The target is a winged helix-turn-helix transcriptional regulator from Nitrososphaerota, or possibly one domain of it. The site is a largely helical surface of hydrophobic and charged side chains, which the starting miniprotein met with its first and third helices. Nothing here was measured: the structures were predicted, and each outcome came from comparing computed interfaces.

Target sequence: MQRKNIVLEIVQKNPGIRFNEIMKLSNIKNGTLSHYVRKLEEESSIELERSPRVTRLYPAGIGQNEAKICKFLTIDSQRKIMMFLLDKDVATSVEIRNFIRKSPSVVSVNLSQLFRERIINKQYDIPSNKYSLRNPEEVRGIIKEHYPNLLDKMVENTLEMLQF

Starting binder: MERAEARRLLLESAEEIADFLRRFFEDIRERRNRSEEELRARAARFARSLVRRYSSRMESLDPEARAAAAEALAPQVEFFFVMVNIIISLFQ

The two are predicted to dock like this:
């Protein structure tokens, strides 16, 4: 099935991609896509992460840390924090807040999530704590491997986050 | 109506940035560009051109929409340079 192989290729190039995003990229309708996704899962070609709001798809055999990094790179605020830390090596919450242009509470929630998921380190310091990526080389490798598709996601998220 | 136009301009600028970064990445991966200095100069020229062109297009917006659009454009340019730094670092 060439269409099933197209779906598999999309997932391989876009670990953590959502079901609706696959429909957009492939122009395959919901029912037909559900069929191919089911077949790919039955074949153990892909793995699904089901949550109350979204289903995310990953190539089979993806490591848990790699899957988490891929997922967070699809989330605008988390991606920006991770990229900022990759660029700056270490940053304070104030520097992060100024970069992503969000309130202290929003930044705190995002940083807490990345810390709980073991994506970042936290160093207690004065006047503010410092943060860094726990494994920056793993993040670099994932970005290098998936860069073109990551840019497409960033454009989509930028439109959704524009406010007036 | 002015807010819808401002959003359209900002989406267009984001798409231009993505297109540049995609080509920038591919050129470095294929070893088509030369020095880090040349790569950064290319990125800086693009950013200056982008700001100039989109600021000019924003002049047709009412002052409130223009101010909001200009304020939204600044983070795009800041993010652009972070991405430039990351891309250059990926191949060092």
């Amino acid at each position: 099935m060439q269409r099933k192989n197209i779906v598999l290729e999309i997932v391989q190039k876009n670990p953590g991609i959502r079901f609706n995003e696959i429909m957009k990229l492939s122009n395959i309708k919901n029912g037909t896509l559900s069929h191919y996704v089911r077949k790919l899962e039955e074949e153990s070609s892909i793995e699904l992460e089901r949550s109350p709001r979204v289903t995310r798809l990953y190539p089979a055999g993806i490591g848990q840390n790699e899957a988490k990094i891929c997922k967070f790179l699809t989330i605008d605020s988390q991606r920006k924090i991770m990229m900022f830390l990759l660029d700056k090596d270490v940053a304070t919450s104030v520097e992060i807040r100024n970069f992503i242009r969000k309130s202290p509470s929003v930044v705190s929630v995002n940083l807490s999530q990345l810390f709980r998921e073991r994506i970042i380190n936290k160093q207690y310091d004065i006047p503010s704590n410092k943060y860094s990526l726990r494994n920056p080389e793993e993040v670099r490798g994932i970005i290098k491997e998936h860069y073109p598709n990551l840019l497409d996601k960033m454009v989509e998220n930028t439109l959704e986050m524009l406010q007036f | 109506m002015e807010r819808a136009e401002a959003r359209r301009l900002l989406l267009e600028s984001a798409e231009e940035i993505a297109d540049f970064l995609r080509r920038f990445f591919e050129d470095i991966r294929e070893r088509r560009n030369r020095s880090e200095e040349e790569l950064r100069a290319r990125a800086a020229r693009f950013a200056r051109s982008l700001v100039r062109r989109y600021s000019s297009r924003m002049e047709s917006l009412d002052p409130e929409a223009r101010a909001a659009a200009a304020e939204a454009l600044a983070p795009q340019v800041e993010f652009f340079f972070v991405m430039v730094n990351i891309i250059i670092s990926l191949f060092q």

All mutations were in the binder, and each mutant was made from, and compared with, the best design so far.

## Mutant 1

Valine 82 to asparagine, asparagine 85 to arginine and leucine 90 to asparagine were predicted to be very damaging. No reliable pose emerged. Binder Val82 had lain against target Met83, Asp87 and Phe99, Asn85 had hydrogen-bonded to target Asp87, and Leu90 had covered target Arg140 and Lys144. Making two hydrophobic contacts polar may have undermined the third helix's hold.

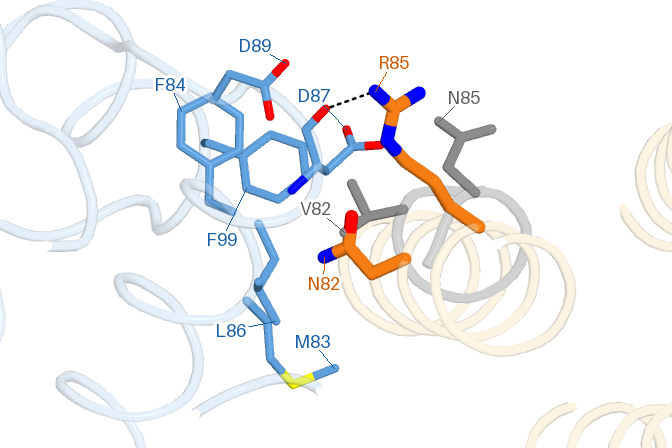
Valine 82 to asparagine and asparagine 85 to arginine near target Met83, Asp87 and Phe99, with old side chains gray, new ones orange and target residues blue. Only one of the repeated predictions is pictured each time, with dashes for its possible hydrogen bonds; the text follows the consensus of the predictions, so the two can differ.

## Mutant 2

With glutamine 76 to phenylalanine and glutamate 78 to methionine, predicted affinity was much lower. The new ring rested on target Thr158 and the methionine on target Phe99, but the salt bridge from position 78 to target Arg101 was gone. The added hydrophobic contact apparently could not compensate.

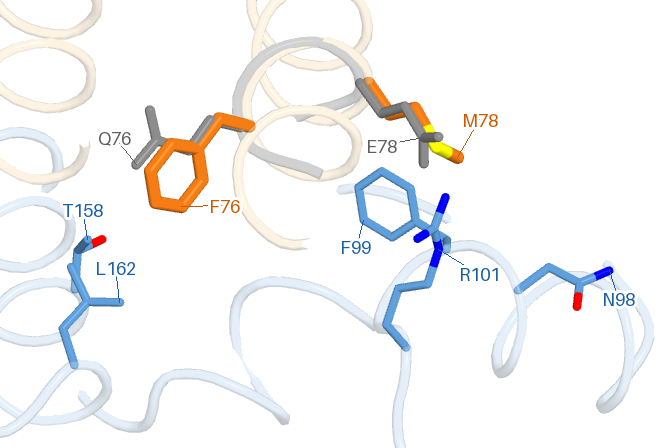
Glutamate 78 to methionine and glutamine 76 to phenylalanine, with target Phe99, Arg101 and Thr158.

## Mutant 3

Glutamate 71 to aspartate, proline 75 to glutamine and glutamate 78 to aspartate were predicted to be advantageous. Position 71, previously without a steady contact, formed a salt bridge and a backbone hydrogen bond with target Arg101. Binder Gln75 lay against that arginine as the proline had, while Asp78 kept its salt bridge and also touched target Phe99. Holding the arginine with two carboxylates may explain the gain, although no mutation was tested alone. All three were carried forward.

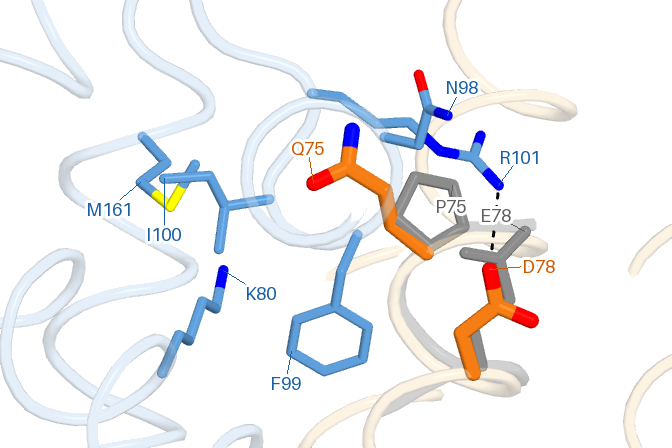
Glutamate 78 to aspartate and proline 75 to glutamine beside target Phe99 and Arg101.

## Mutant 4

Predicted binding was far weaker after phenylalanine 25 to leucine and alanine 65 to isoleucine. The ring had packed against target Tyr147, whereas the leucine met target Leu151. The binder shifted, and its Arg3 and Arg7 lost hold of target Phe164 and Leu162. Position 65 had no steady contact either way, so the ring may have helped seat the first helix.

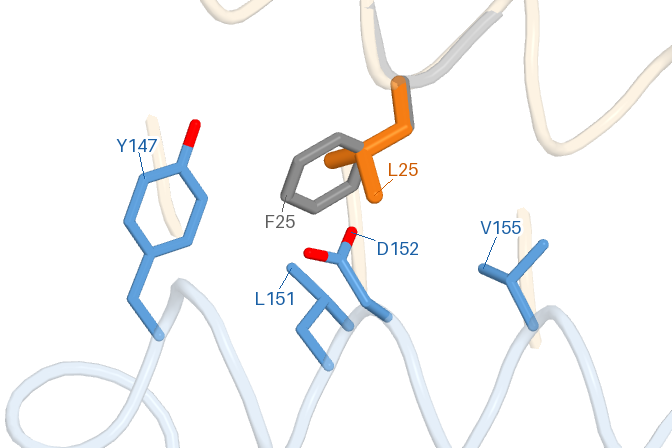
Phenylalanine 25 to leucine near target Tyr147 and Leu151, with the old binder laid onto the new pose.

## Mutant 5

Phenylalanine 25 to valine, paired with aspartate 78 to isoleucine, was predicted to be very harmful. The new side chains still reached target Tyr147 and Phe99, respectively. However, target Arg101 lost its salt bridge with position 78 and its backbone hydrogen bond with binder Asp71. The missing charge, the smaller side chain at 25, or both could be responsible.

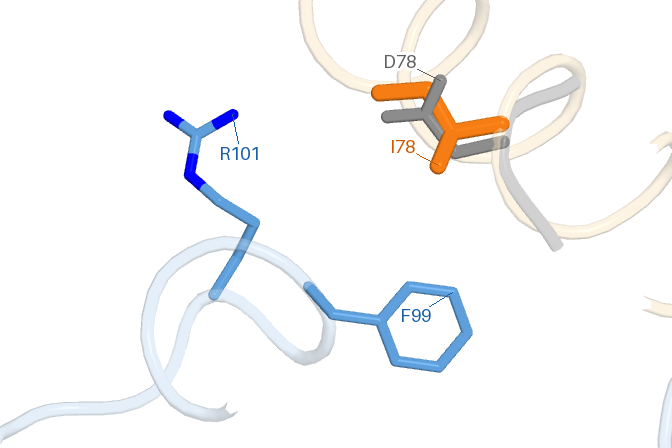
Aspartate 78 to isoleucine, with target Phe99 and Arg101.

## Mutant 6

Arginine 22 to isoleucine and isoleucine 86 to methionine gave a much lower predicted affinity. The binder could not be placed with confidence. Its Arg22 had paired with target Asp152, which isoleucine cannot do, and its Ile86 had nestled against target Met83 and Leu86, where a flexible methionine might fit less well.

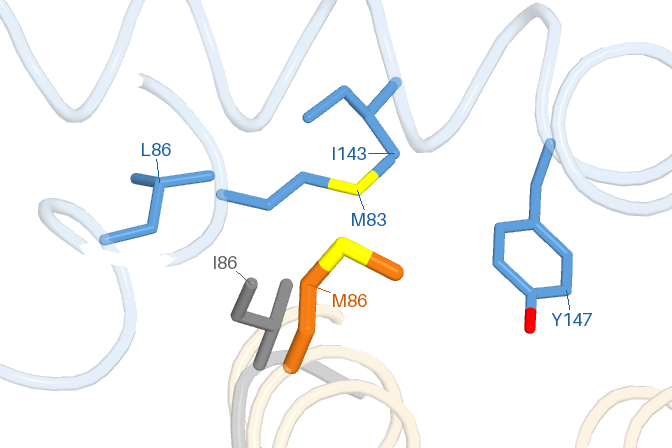
Isoleucine 86 to methionine near target Met83 and Leu86.

## Mutant 7

Phenylalanine 79 to asparagine, isoleucine 86 to leucine and serine 89 to arginine were predicted to be severely damaging. The pose was again uncertain. Binder Phe79 had sat among target Lys80, Met83, Phe99 and Met154, a space too large and oily for asparagine. Binder Ser89 had hydrogen-bonded to target Arg140, which could repel an arginine. These changes obscured any effect of leucine at 86.

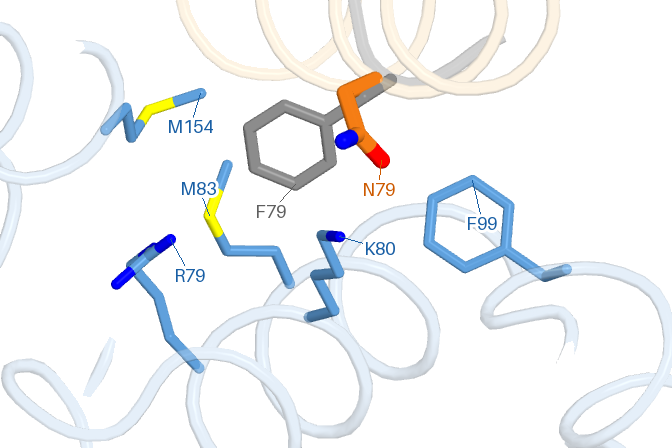
Phenylalanine 79 to asparagine among target Lys80, Met83, Phe99 and Met154.

## Mutant 8

Phenylalanine 24 to glutamine and phenylalanine 79 to tyrosine made predicted binding stronger. The tyrosine kept all of the phenylalanine's packing and added a hydrogen bond to target Arg79, presumably through its hydroxyl. The binder's first helix also gained contacts with target Pro148, Met154 and Val155. Position 24 had no steady contact before or after, making the tyrosine the likelier cause, though this was not isolated. Both mutations were kept.

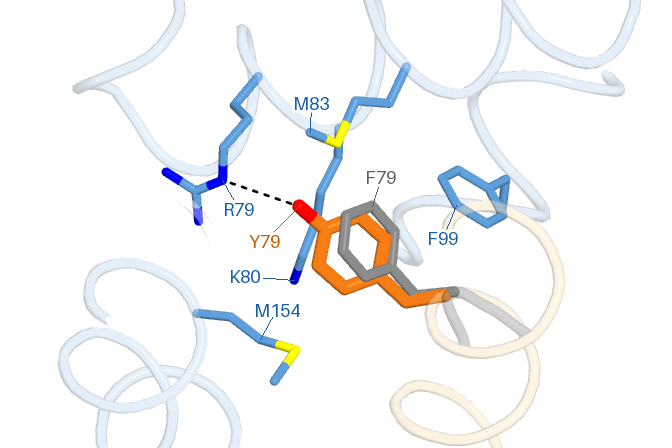
Phenylalanine 79 to tyrosine, with target Arg79, Lys80, Met83, Phe99 and Met154.

## Mutant 9

Predicted affinity was far lower with arginine 3 to phenylalanine, phenylalanine 25 to valine and aspartate 78 to tryptophan. Position 3 still touched target Phe164, but the valine lost target Pro148. The tryptophan spread across target Phe84, Asn98 and Phe99 at the expense of the Arg101 salt bridge. New hydrogen bonds from binder Gln75 did not appear to offset these losses.

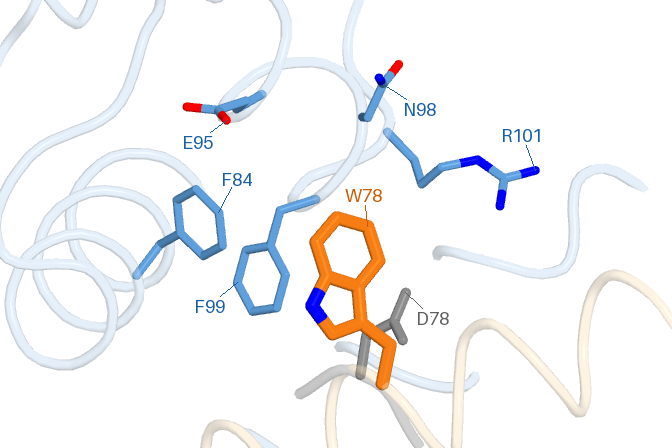
Aspartate 78 to tryptophan beside target Phe84, Asn98, Phe99 and Arg101.

## Mutant 10

Glutamate 15 to lysine, alanine 65 to arginine and tyrosine 79 to arginine were predicted to be harmful. Position 15 stayed on target Val155, and 65 lost only a glancing contact. The arginine at 79 hydrogen-bonded to the backbone of target Ile100, but gave up target Arg79, Met83 and Met154 and came close to the like charge of Lys80. That exchange was probably the main cost.

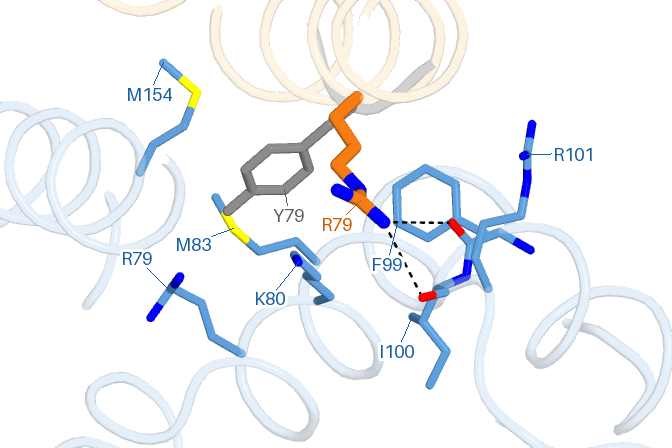
Tyrosine 79 to arginine near target Lys80, Phe99 and Ile100.

## Mutant 11

Leucine 21 to asparagine and tyrosine 79 to alanine left predicted binding much weaker. The alanine only grazed target Phe99, losing the ring's other packing and its hydrogen bond. The asparagine still met target Leu151, but a polar amide is a poor partner for leucine. Both changes plausibly hurt.

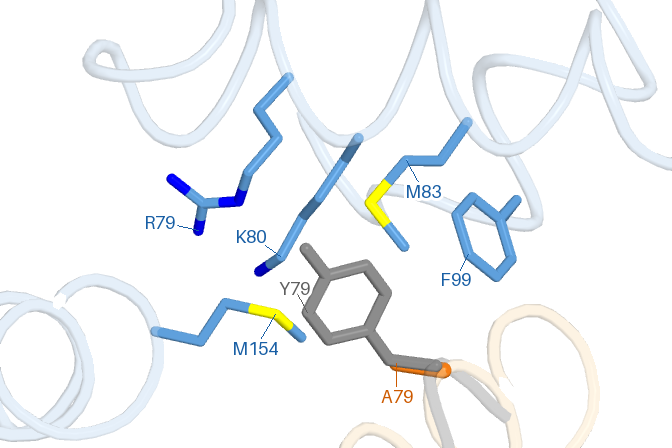
Tyrosine 79 to alanine, with target Arg79, Met83, Phe99 and Met154.

## Mutant 12

Isoleucine 17 to glutamine and leucine 90 to phenylalanine were predicted to be tolerated, with little net change. The phenylalanine kept target Arg140 and Lys144 and extended to Ile143 and Tyr147. Meanwhile, position 17 loosened from target Met154 and binder Phe91 left target Lys144. Gains and losses may have cancelled, and the mutations were not kept.

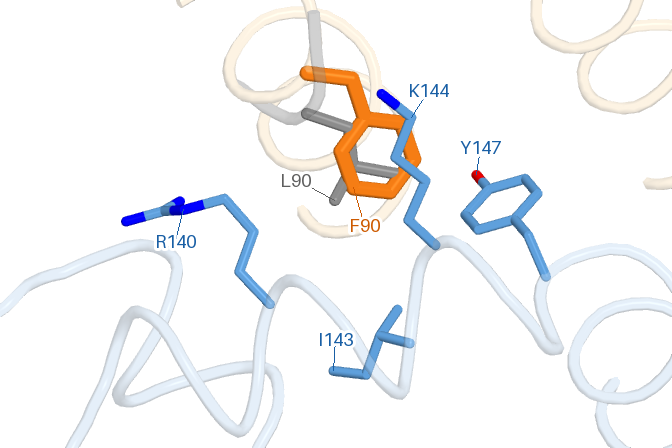
Leucine 90 to phenylalanine among target Arg140, Ile143, Lys144 and Tyr147.

## Mutant 13

Predicted affinity was about the same after arginine 7 to lysine, arginine 22 to lysine and glutamate 64 to asparagine. Binder Lys22 preserved the salt bridge to target Asp152, suggesting that either positive side chain could serve. Position 7 stayed on target Leu162 and traded Leu159 for Phe164, while 64 lost a marginal contact. The best design so far stood.

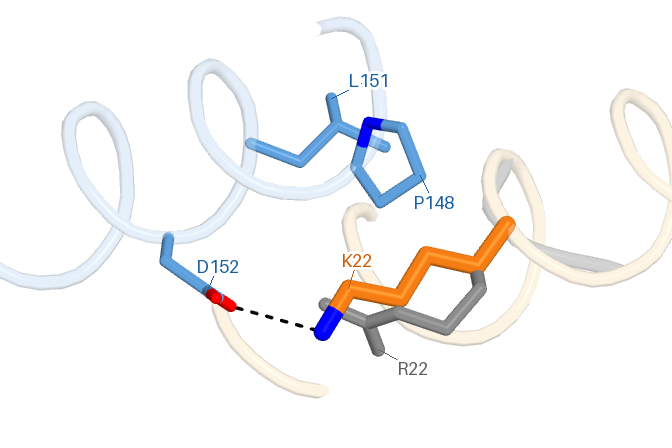
Arginine 22 to lysine beside target Pro148, Leu151 and Asp152.

## Mutant 14

Glutamate 15 to tryptophan, glutamine 75 to tyrosine and glutamine 76 to arginine were predicted to be highly damaging. The aromatic residues kept their predecessors' partners, but position 76 left target Met161. Binder Asp78, though unchanged, lost both target Phe99 and its salt bridge to Arg101. Bulkier neighbours may have displaced it.

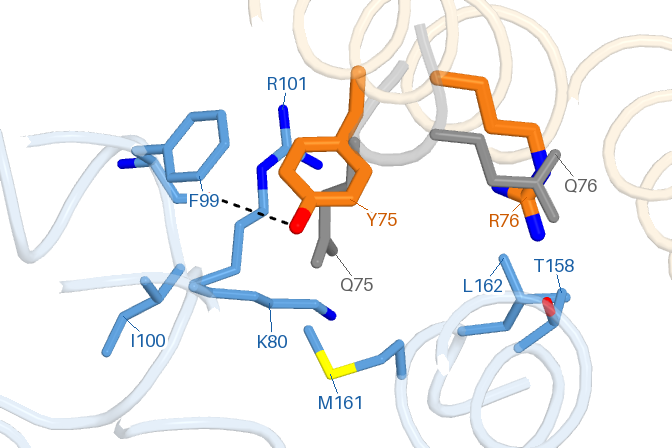
Glutamine 75 to tyrosine and glutamine 76 to arginine near target Arg101, Thr158 and Met161.

## Mutant 15

With glutamate 15 to aspartate, glutamine 75 to methionine and tyrosine 79 to aspartate, predicted binding was weaker. The methionine retained target Arg101 and Met161, while position 15 drew back from target Val155. Binder Asp79 formed a salt bridge with target Lys80 but lost target Arg79, Met83, Phe99 and Met154. An ion pair seemed a poor substitute for the ring.

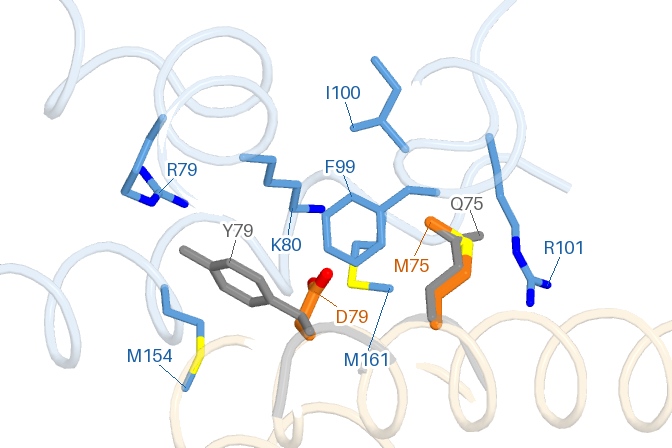
Tyrosine 79 to aspartate and glutamine 75 to methionine, with target Lys80, Phe99, Arg101 and Met161.

## Mutant 16

Leucine 10 to arginine and alanine 18 to phenylalanine lowered predicted affinity. Position 10 remained against target Leu162, now with a charged side chain. The new ring packed on target Leu151 and Val155, which the alanine had only brushed, but binder Ala14 lost target Val155 and Thr158. The ring may have propped the first helix away from the surface.

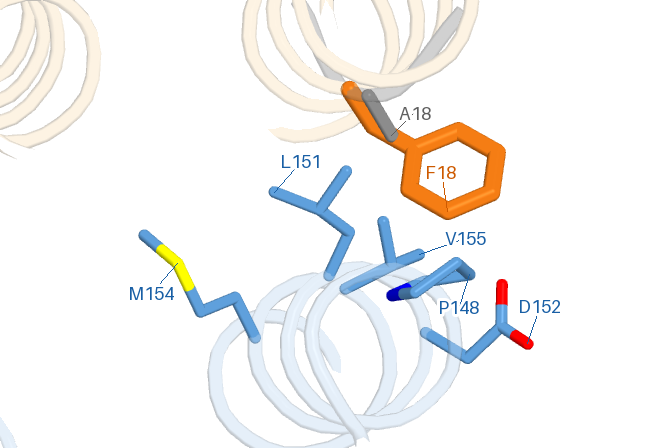
Alanine 18 to phenylalanine against target Leu151 and Val155.

## Mutant 17

Isoleucine 17 to methionine, glutamate 64 to isoleucine and alanine 69 to isoleucine were predicted to be harmless but brought no gain. Contact between position 17 and target Met154 faded, and the other two positions remained peripheral, so added hydrophobicity had little to act on. None was carried forward.

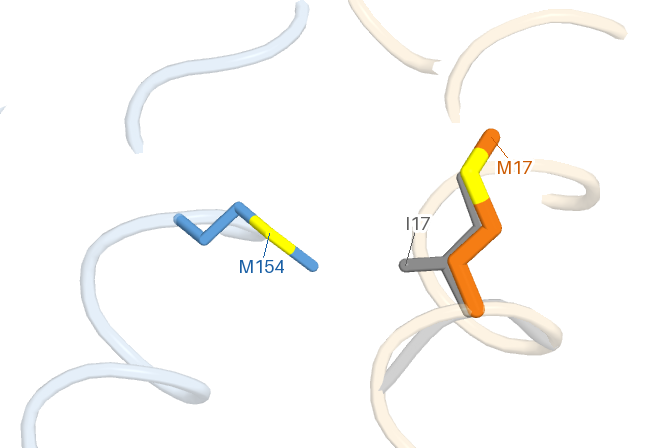
Isoleucine 17 to methionine beside target Met154.

## Mutant 18

Leucine 11 to methionine, isoleucine 17 to arginine and leucine 21 to methionine were predicted to weaken binding. Binder Met11 gained packing on target Thr158 and Leu159, and Met21 kept target Leu151. The arginine lost target Met154, and binder Asp78 slipped off target Phe99. Since looser contact at 17 had been tolerated before, the contacts did not clearly explain the decline.

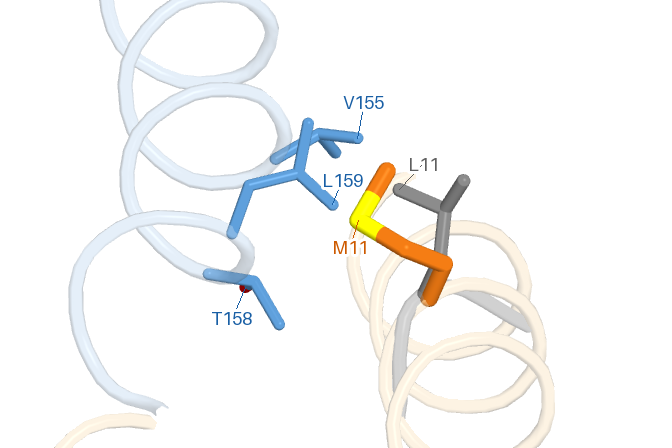
Leucine 11 to methionine near target Val155, Thr158 and Leu159.

## The final design

Mutant 8 was the best overall, with a confidently modelled interface and much stronger predicted binding than the start. It carried glutamine at 24, aspartate at 71 and 78, glutamine at 75 and tyrosine at 79.

Final sequence: MERAEARRLLLESAEEIADFLRRQFEDIRERRNRSEEELRARAARFARSLVRRYSSRMESLDPEARAAAADALAQQVDYFFVMVNIIISLFQ

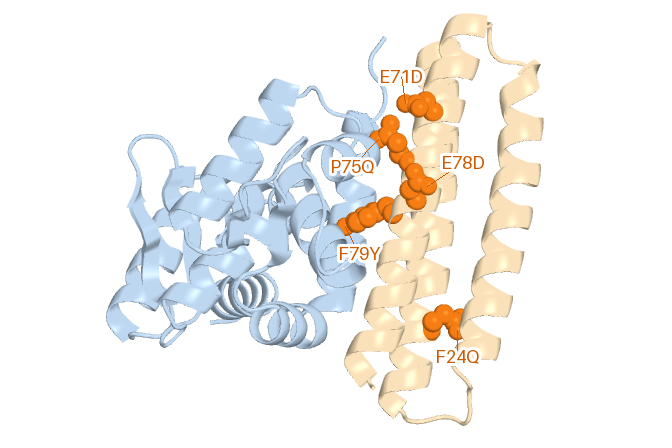
The final complex, with the target pale blue, the binder pale orange and side chains that differ from the start as orange spheres.

## What the target wants

On the binder's third helix, the predictions favored an aromatic ring at 79, preferably tyrosine, which packed against target Met83, Phe99 and Met154 while hydrogen-bonding to Arg79. They also favored aspartates at 71 and 78 to engage target Arg101. Binder Val82, Ile86 and leucine or phenylalanine at 90 continued the hydrophobic face, with Asn85 and Ser89 hydrogen-bonding to target Asp87 and Arg140.

On the first helix, they favored phenylalanine at 25 against target Tyr147, leucine at 21 against target Leu151, and arginine or lysine at 22 for target Asp152. Binder positions 17, 64 and 69 allowed some variation.

The predictions argued against small or charged residues at 79, hydrophobic replacements at 78, smaller side chains at 25, and extra bulk at 18 or 76. Because mutations always came in groups, these preferences are inferences, firmest where they recurred at 25, 78 and 79.